Mutating a nanobody against a Streptacidiphilus DUF317 protein

The target was the DUF317 domain-containing protein from Streptacidiphilus, possibly just one domain of it: MLTDHEATAVLDLITRRGWAVVATPDGNVHGTSPDGRIYLAWLPEDPSAWSRGIIWDLHVRPEHGPGWRQEFGPDTPSTAVAAFLAALLAPVA

The starting nanobody, numbered sequentially along its chain, was: QVQLVESGGGLVQAGGSLRLSCAASGFTVRGNMMYWYRQAPGKEREWVAAILPYGFGTEYADSVKGRFTISRDNAKNTVYLQMNSLKPEDTAVYYCYVFDSGEYWGQGTQVTVSA

Backbone model:
Amino acid sequence: MLTDHEATAVLDLITRRGWAVVATPDGNVHGTSPDGRIYLAWLPEDPSAWSRGIIWDLHVRPEHGPGWRQEFGPDTPSTAVAAFLAALLAPVA
Amino acid sequence: QVQLVESGGGLVQAGGSLRLSCAASGFTVRGNMMYWYRQAPGKEREWVAAILPYGFGTEYADSVKGRFTISRDNAKNTVYLQMNSLKPEDTAVYYCYVFDSGEYWGQGTQVTVSA
């Protein structure tokens, strides 16, 4: 699948960070951070995501305050999604 | 219109069990991260449990791990919290929560655990 190539920046990042990653037979990929606070899905093969114009679905449970969600469409470069994630995961400077 | 309606709270003795329900409408629980939070009198609201989209797992606060189980029934669009081995410190208002283009909270259901 050509879309699997476009996910590589994000998948490499979460793999290096020790996330639990599951690729489903239908071609979607799901990741959970080691602390259980972040869930990320890459959804190239999800009809519901397509109808909403979404390919990346990110859910965050912060240490304080309620959980939140960020979605990205297929026109967002995967390197931009990876940069967003890297910033989210960085220690606060 | 997103709505969450909790039920199943009540008074129970320590060591007892309760099952909370959260009936959702305006979105599907299958594709969303669904959360339980609780707030004891005079304390900040705290996270209790989460269920990941599409059945990819569950997460629990350390204080409830092993005693509470979050689950969902996609056909009924409902999330559950099974609470076993209840302790007085579990006394709180329990809230169902989802983020779906904004924060949505249920009205809460009171759980009271007597010594």
């Amino acid at each position: 699948m050509l879309t699997d190539h476009e996910a590589t920046a994000v998948l490499d990042l979460i793999t290096r960070r020790g996330w639990a990653v599951v690729a489903t037979p239908d071609g979607n990929v799901h990741g959970t951070s080691p602390d259980g606070r972040i869930y990320l899905a890459w959804l190239p093969e999800d009809p519901s995501a397509w109808s909403r114009g979404i390919i990346w679905d990110l859910h965050v449970r912060p240490e304080h305050g309620p959980g939140w969600r960020q979605e990205f469409g297929p026109d967002t470069p995967s390197t931009a999604v990876a940069a967003f994630l890297a910033a989210l995961l960085a220690p606060v400077a | 219109q997103v709505q969450l309606v909790e039920s199943g709270g009540g008074l129970v003795q320590a060591g007892g069990s309760l099952r909370l329900s959260c009936a959702a409408s305006g979105f599907t629980v299958r594709g969303n991260m669904m959360y339980w939070y609780r707030q004891a009198p005079g304390k900040e609201r705290e996270w209790v449990a989460a269920i990941l989209p599409y059945g990819f797992g569950t997460e629990y606060a350390d204080s409830v791990k092993g005693r509470f189980t979050i689950s969902r029934d996609n056909a009924k669009n409902t999330v559950y919290l099974q609470m076993n081995s209840l302790k007085p410190e579990d006394t709180a208002v329990y809230y169902c929560y989802v983020f779906d283009s904004g924060e949505y909270w249920g009205q809460g259901t009171q759980v009271t655990v007597s010594a």

All structures and binding effects here were computed rather than measured, with each verdict resting on how a structure prediction model rated the interface.

Design 1. The binder's Gly31, in CDR1, only grazed the target's Asp57 and Arg69. The mutation Gly31 to Ser left computed binding about level, and the starting design stayed the parent. Serine brushed the same residues and also target His59, probably too lightly to matter.

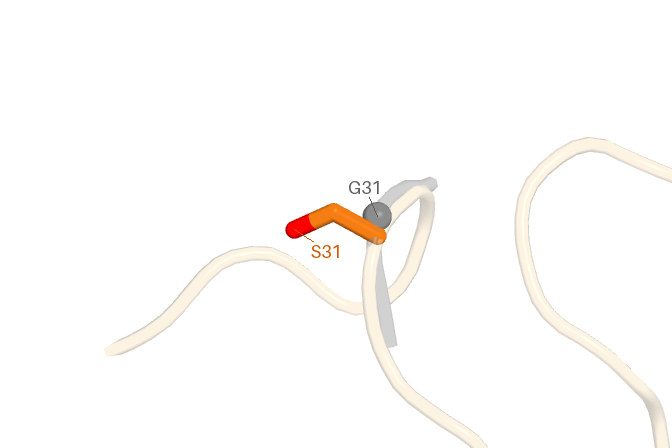
Gly31 to Ser, with no target residue near enough to draw, in the close-up colours of gray for the old side chain, orange for the new and blue for the target. Here and below, any dashes link polar atoms that lie close in one sampled model; the text follows the consensus of the predictions, so the two can differ.

Design 2. Two CDR2 mutations went in together, Tyr54 to Pro and Phe56 to Asp. Tyr54 had skimmed the target's His30, Tyr39 and Asp46, while Phe56 lay against its Val22, Thr24 and His30. Computed binding fell sharply, and the pair was dropped. The model could not place the nanobody reliably. Aspartate is a poor substitute for a ring covering a partly nonpolar strand surface, and proline may have distorted the loop, so either could have been responsible.

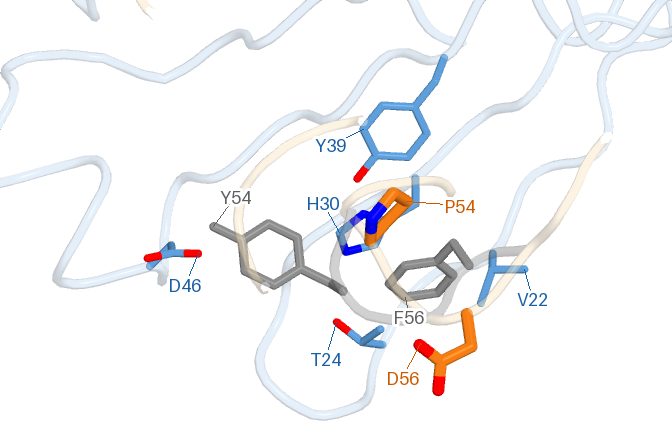
Tyr54 to Pro and Phe56 to Asp, laid onto the parent's pose beside target Val22, Thr24, His30, Tyr39 and Asp46.

Design 3. Here the mutation was Tyr97 to Asn, in CDR3. The tyrosine rested on the target's Pro66 and Gly67 and hydrogen bonded to the Gly67 backbone. This design was far inferior by the score and was discarded. No dependable binding mode emerged. A proline-glycine loop offers exposed backbone and a nonpolar ring, both of which suit tyrosine. Asparagine can hydrogen bond too, but it likely lacked the reach and the flat packing surface.

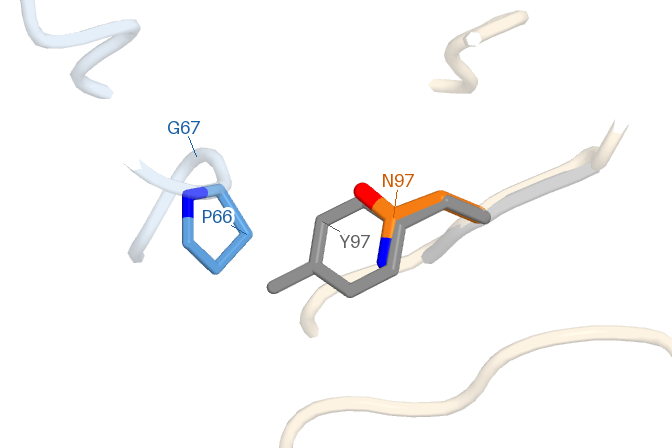
Tyr97 to Asn, overlaid on the parent's pose with target Pro66 and Gly67.

Design 4. Pro53 to Met replaced a CDR2 residue that nestled against the target's Tyr39 and His59. The mutation was expected to hurt badly, so the proline stayed. The complex had no well-defined arrangement. Proline fits compactly against aromatic rings and restrains its own loop, and a long, flexible methionine plausibly gave up both advantages.

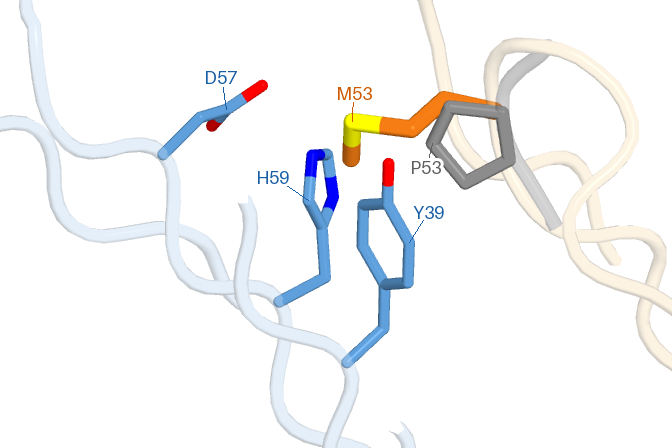
Pro53 to Met, placed on the parent's pose near target Tyr39, Asp57 and His59.

Design 5. This design combined Pro53 to Gly with Phe99 to Ile. The proline had contacted target Tyr39 and His59, and the CDR3 phenylalanine had leaned on target Trp68 and Arg69. Computed binding went down steeply, and neither mutation was kept. The docking became uncertain. Glycine may have loosened CDR2 while isoleucine took a flat face away from CDR3, but their shares could not be separated.

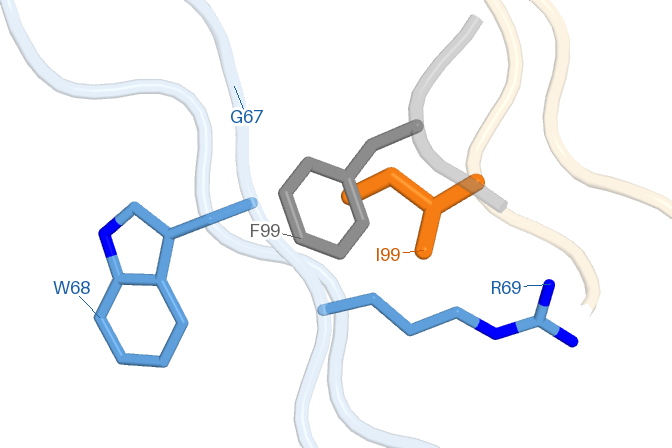
Phe99 to Ile, with target Gly67, Trp68 and Arg69.

Design 6. Phe99 to Val was made alone, replacing the ring that met the target's Trp68 and Arg69. By the score, the result was much inferior to the parent, which was retained. No convincing complex was predicted. Hydrophobicity alone apparently was not enough here, since a short, branched valine cannot cover tryptophan and arginine side chains as an aromatic ring can.

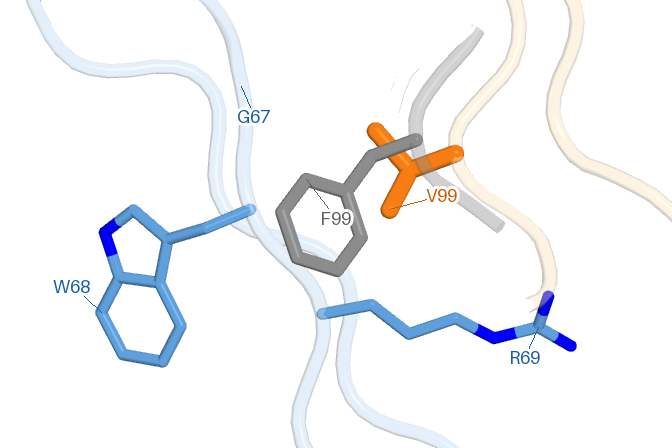
Phe99 to Val, next to target Gly67, Trp68 and Arg69.

Design 7. Tyr97 to Asn was paired with Phe99 to Asp, changing the CDR3 rings that lay along the target from Pro66 to Arg69. The pair was expected to hurt severely and was set aside. The nanobody's position was unresolved. Aspartate might in principle pair with target Arg69, but it did not rescue this design. Because Asn97 was already very damaging alone, little could be learned about Asp99.

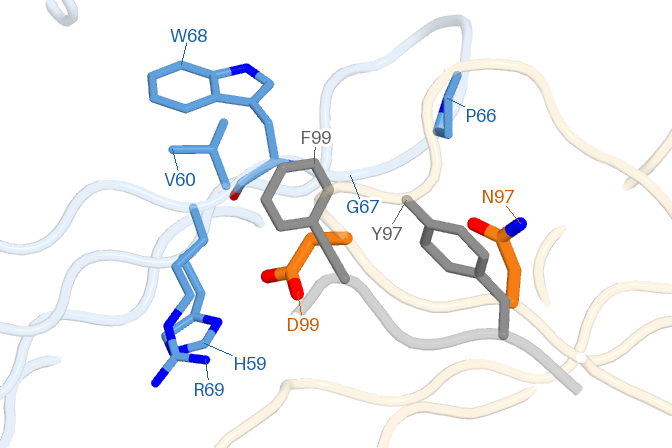
Tyr97 to Asn and Phe99 to Asp, with target His59, Val60 and Pro66 through Arg69.

Design 8. The mutations were Gly31 to Tyr and Leu52 to Tyr. Gly31 had been at the fringe of target Asp57 and Arg69, and Leu52, in CDR2, sat on target Thr32 and Tyr39. Computed binding hardly moved, so the parent stood. Tyr31 reached target Ser48 and made a backbone hydrogen bond to target Arg69, while Tyr52 kept the leucine's partners. The binder's Tyr54 also settled against target His30 and Leu43 and hydrogen bonded to target Asp57. Why the extra contacts brought no gain was unclear.

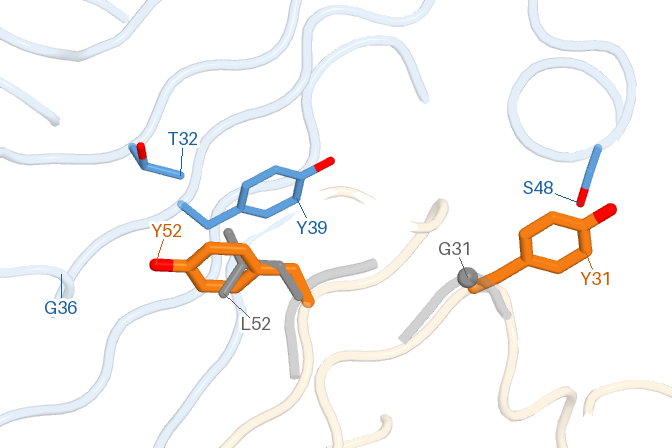
Gly31 to Tyr and Leu52 to Tyr, with target Thr32, Gly36, Tyr39 and Ser48.

Design 9. Asp100 to Glu lengthened a CDR3 acid that formed a salt bridge with the target's Arg69. Computed binding went up, and this design became the parent. Glutamate kept the salt bridge, and the binder's Phe56 gained packing against target Tyr39. The extra methylene may have let the charges meet more comfortably, allowing a small adjustment across the interface.

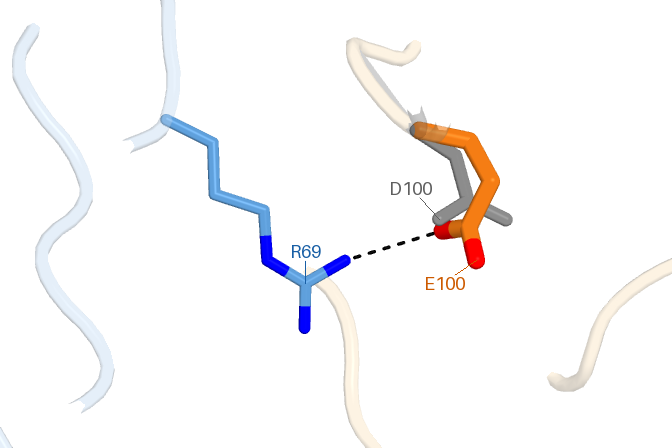
Asp100 to Glu, with target Arg69.

Design 10. Tyr54 to Phe removed the hydroxyl from a binder ring in loose contact with target His30, Tyr39 and Asp46. The design was essentially tied with its parent by the score and was not carried forward. Phenylalanine still brushed target His30 and Tyr39 but no longer Asp46, suggesting that the hydroxyl had contributed little.

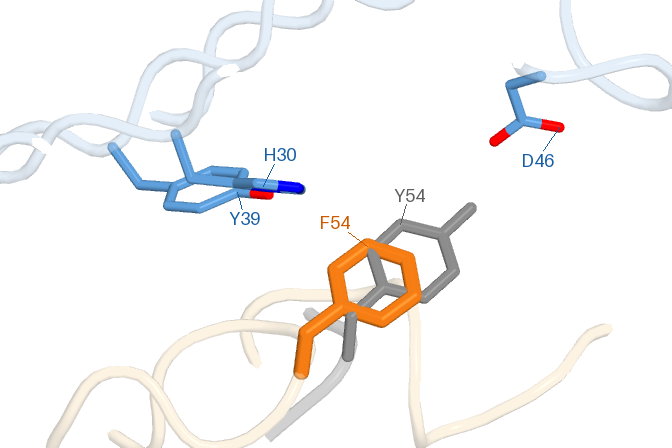
Tyr54 to Phe, near target His30, Tyr39 and Asp46.

Design 11. Tyr35 to Phe came with Tyr97 to Lys. Tyr35, in CDR1, had pressed against the target's Arg61 and Gly67, while Tyr97 covered its Pro66 and bonded to the Gly67 backbone. Computed binding dropped a long way, and both tyrosines were retained. The prediction gave no trustworthy pose. Losing the ring at 97 fitted the result of design 3, although the missing hydroxyl at 35 could also have mattered.

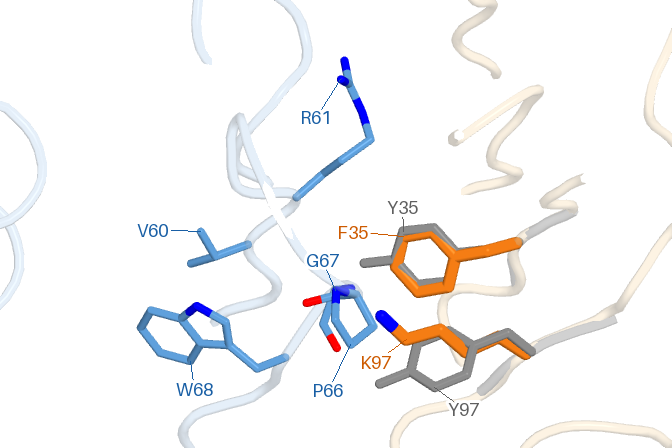
Tyr35 to Phe and Tyr97 to Lys, set on the parent's pose with target Val60, Arg61, Pro66, Gly67 and Trp68.

Design 12. The binder's Met33, in CDR1, lay against target His59. Met33 to Phe was expected to hurt greatly and was not adopted. The new ring touched both His59 and Tyr39 of the target, but binder Leu52 lost its packing on target Thr32, and binder Phe56 came off target Tyr39. The rigid, bulkier side chain seemed to have gained a contact by pushing CDR2 out of place.

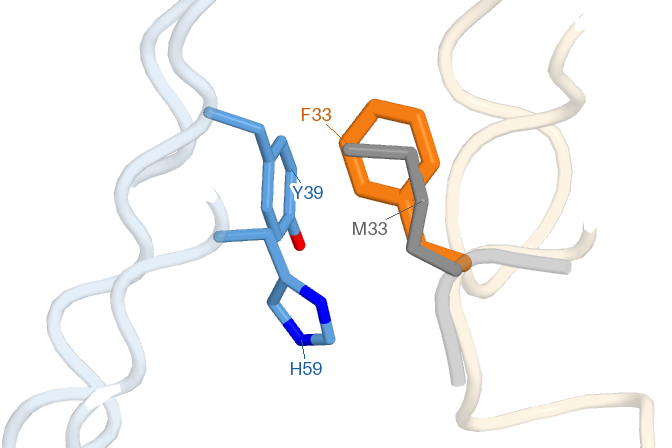
Met33 to Phe, with target Tyr39 and His59.

Design 13. This design carried Tyr54 to Arg and Phe99 to Tyr. Tyr54 had only light contact around target His30, Tyr39 and Asp46, and Phe99 spanned target Gly67, Trp68 and Arg69. The combination was superior by the score and took over as parent, with Glu100 still in place. Arg54 formed a salt bridge with target Asp57 and a hydrogen bond to target Tyr39, though it also approached the positive charge of target Arg69. Tyr99 preserved the ring's contacts. The new polar interactions offered a plausible explanation, but neither mutation was tested alone.

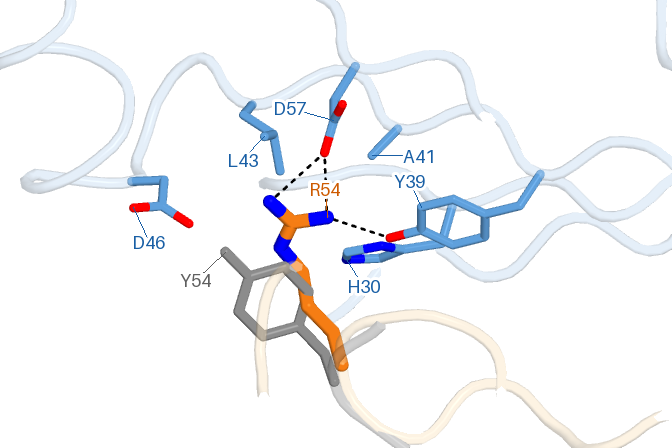
Tyr54 to Arg, among target His30, Tyr39, Ala41, Leu43, Asp46 and Asp57.

Design 14. Met33 to Asn and Tyr99 to Trp altered the binder residues facing target His59 and the target's Gly67 to Arg69 stretch, respectively. Computed binding went down heavily, leaving design 13 as parent. The model found no clear way to seat this variant. Asparagine may have been too short and polar to replace methionine, or tryptophan too large for its site, or both.

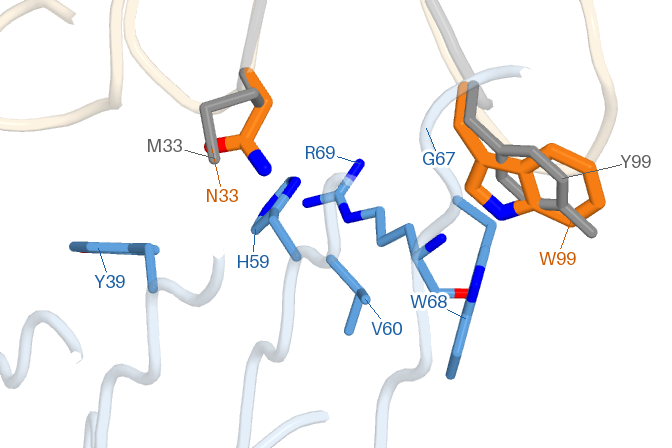
Met33 to Asn and Tyr99 to Trp, superimposed on the parent's pose with target Tyr39, His59, Val60, Gly67, Trp68 and Arg69.

Design 15. Both mutations were in CDR1, Asn32 to Ser and Tyr35 to Gly. Asn32 had hydrogen bonded to target Arg69, and Tyr35 had rested on target Arg61 and Gly67. The outcome was markedly inferior by the score, and the parent was unchanged. The binding geometry could not be pinned down. Glycine probably left a gap where the ring had been, and serine may have fallen short of the arginine, though neither effect was isolated.

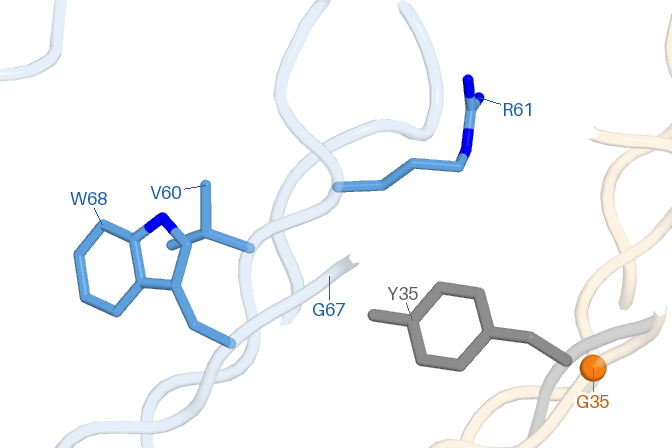
Tyr35 to Gly, shown on the parent's pose with target Val60, Arg61, Gly67 and Trp68.

Design 16. Arg30 to Tyr was combined with Gly31 to Ser, also in CDR1. Arg30 had no consistent contact with the target, and Gly31 just grazed its Asp57, His59 and Arg69. Together the mutations were expected to help, and both were kept. Tyr30 likewise made no lasting contact and Ser31 stayed peripheral, while binder Arg54 gained packing against target Leu43. Contacts at the mutated sites did not explain the gain, which might have come from a shift in loop shape. Ser31 had been neutral in design 1, but on a different parent, so Tyr30 could not take sole credit.

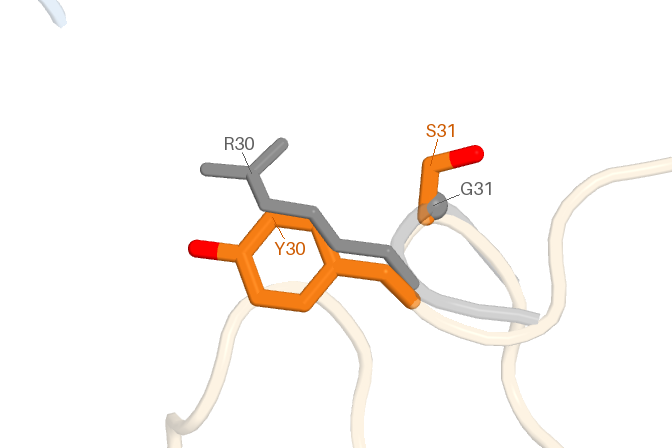
Arg30 to Tyr and Gly31 to Ser, with no target residue close enough to be drawn.

Design 16 was the best overall, with a confidently modelled interface and computed binding far above the start. It carried Arg30 to Tyr, Gly31 to Ser, Tyr54 to Arg, Phe99 to Tyr and Asp100 to Glu.

Its sequence was: QVQLVESGGGLVQAGGSLRLSCAASGFTVYSNMMYWYRQAPGKEREWVAAILPRGFGTEYADSVKGRFTISRDNAKNTVYLQMNSLKPEDTAVYYCYVYESGEYWGQGTQVTVSA

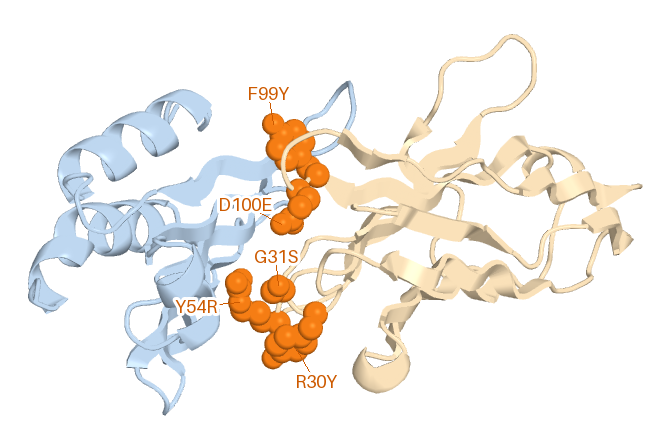
The whole final complex, with the target pale blue, the binder pale orange and the side chains that differ from the start as orange spheres.

For this target, the predictions favored aromatic cover along the stretch from Pro66 to Arg69, with tyrosine at binder position 97 and phenylalanine or tyrosine at 99. Binder Tyr35, Tyr37, Trp47 and Trp105 surrounded that loop and target Arg61, though none was mutated alone. Target Arg69 was best met by binder Glu100, alongside a hydrogen bond from Asn32. Around target Tyr39 and His59, the preference was for a flexible methionine at binder position 33 and a compact proline at 53, with Leu52 and Phe56 covering the neighbouring strands. Binder Arg54, reaching target Asp57, belonged to a favored pair with Tyr99, while position 31 tolerated several side chains.

The predictions argued against small or non-aromatic replacements at binder positions 97 and 99, a bulky ring at 33, and loss of Pro53. With less certainty, because the mutations came in pairs, they also disfavored Gly35, Pro54, Asp56 and Trp99 in the binder.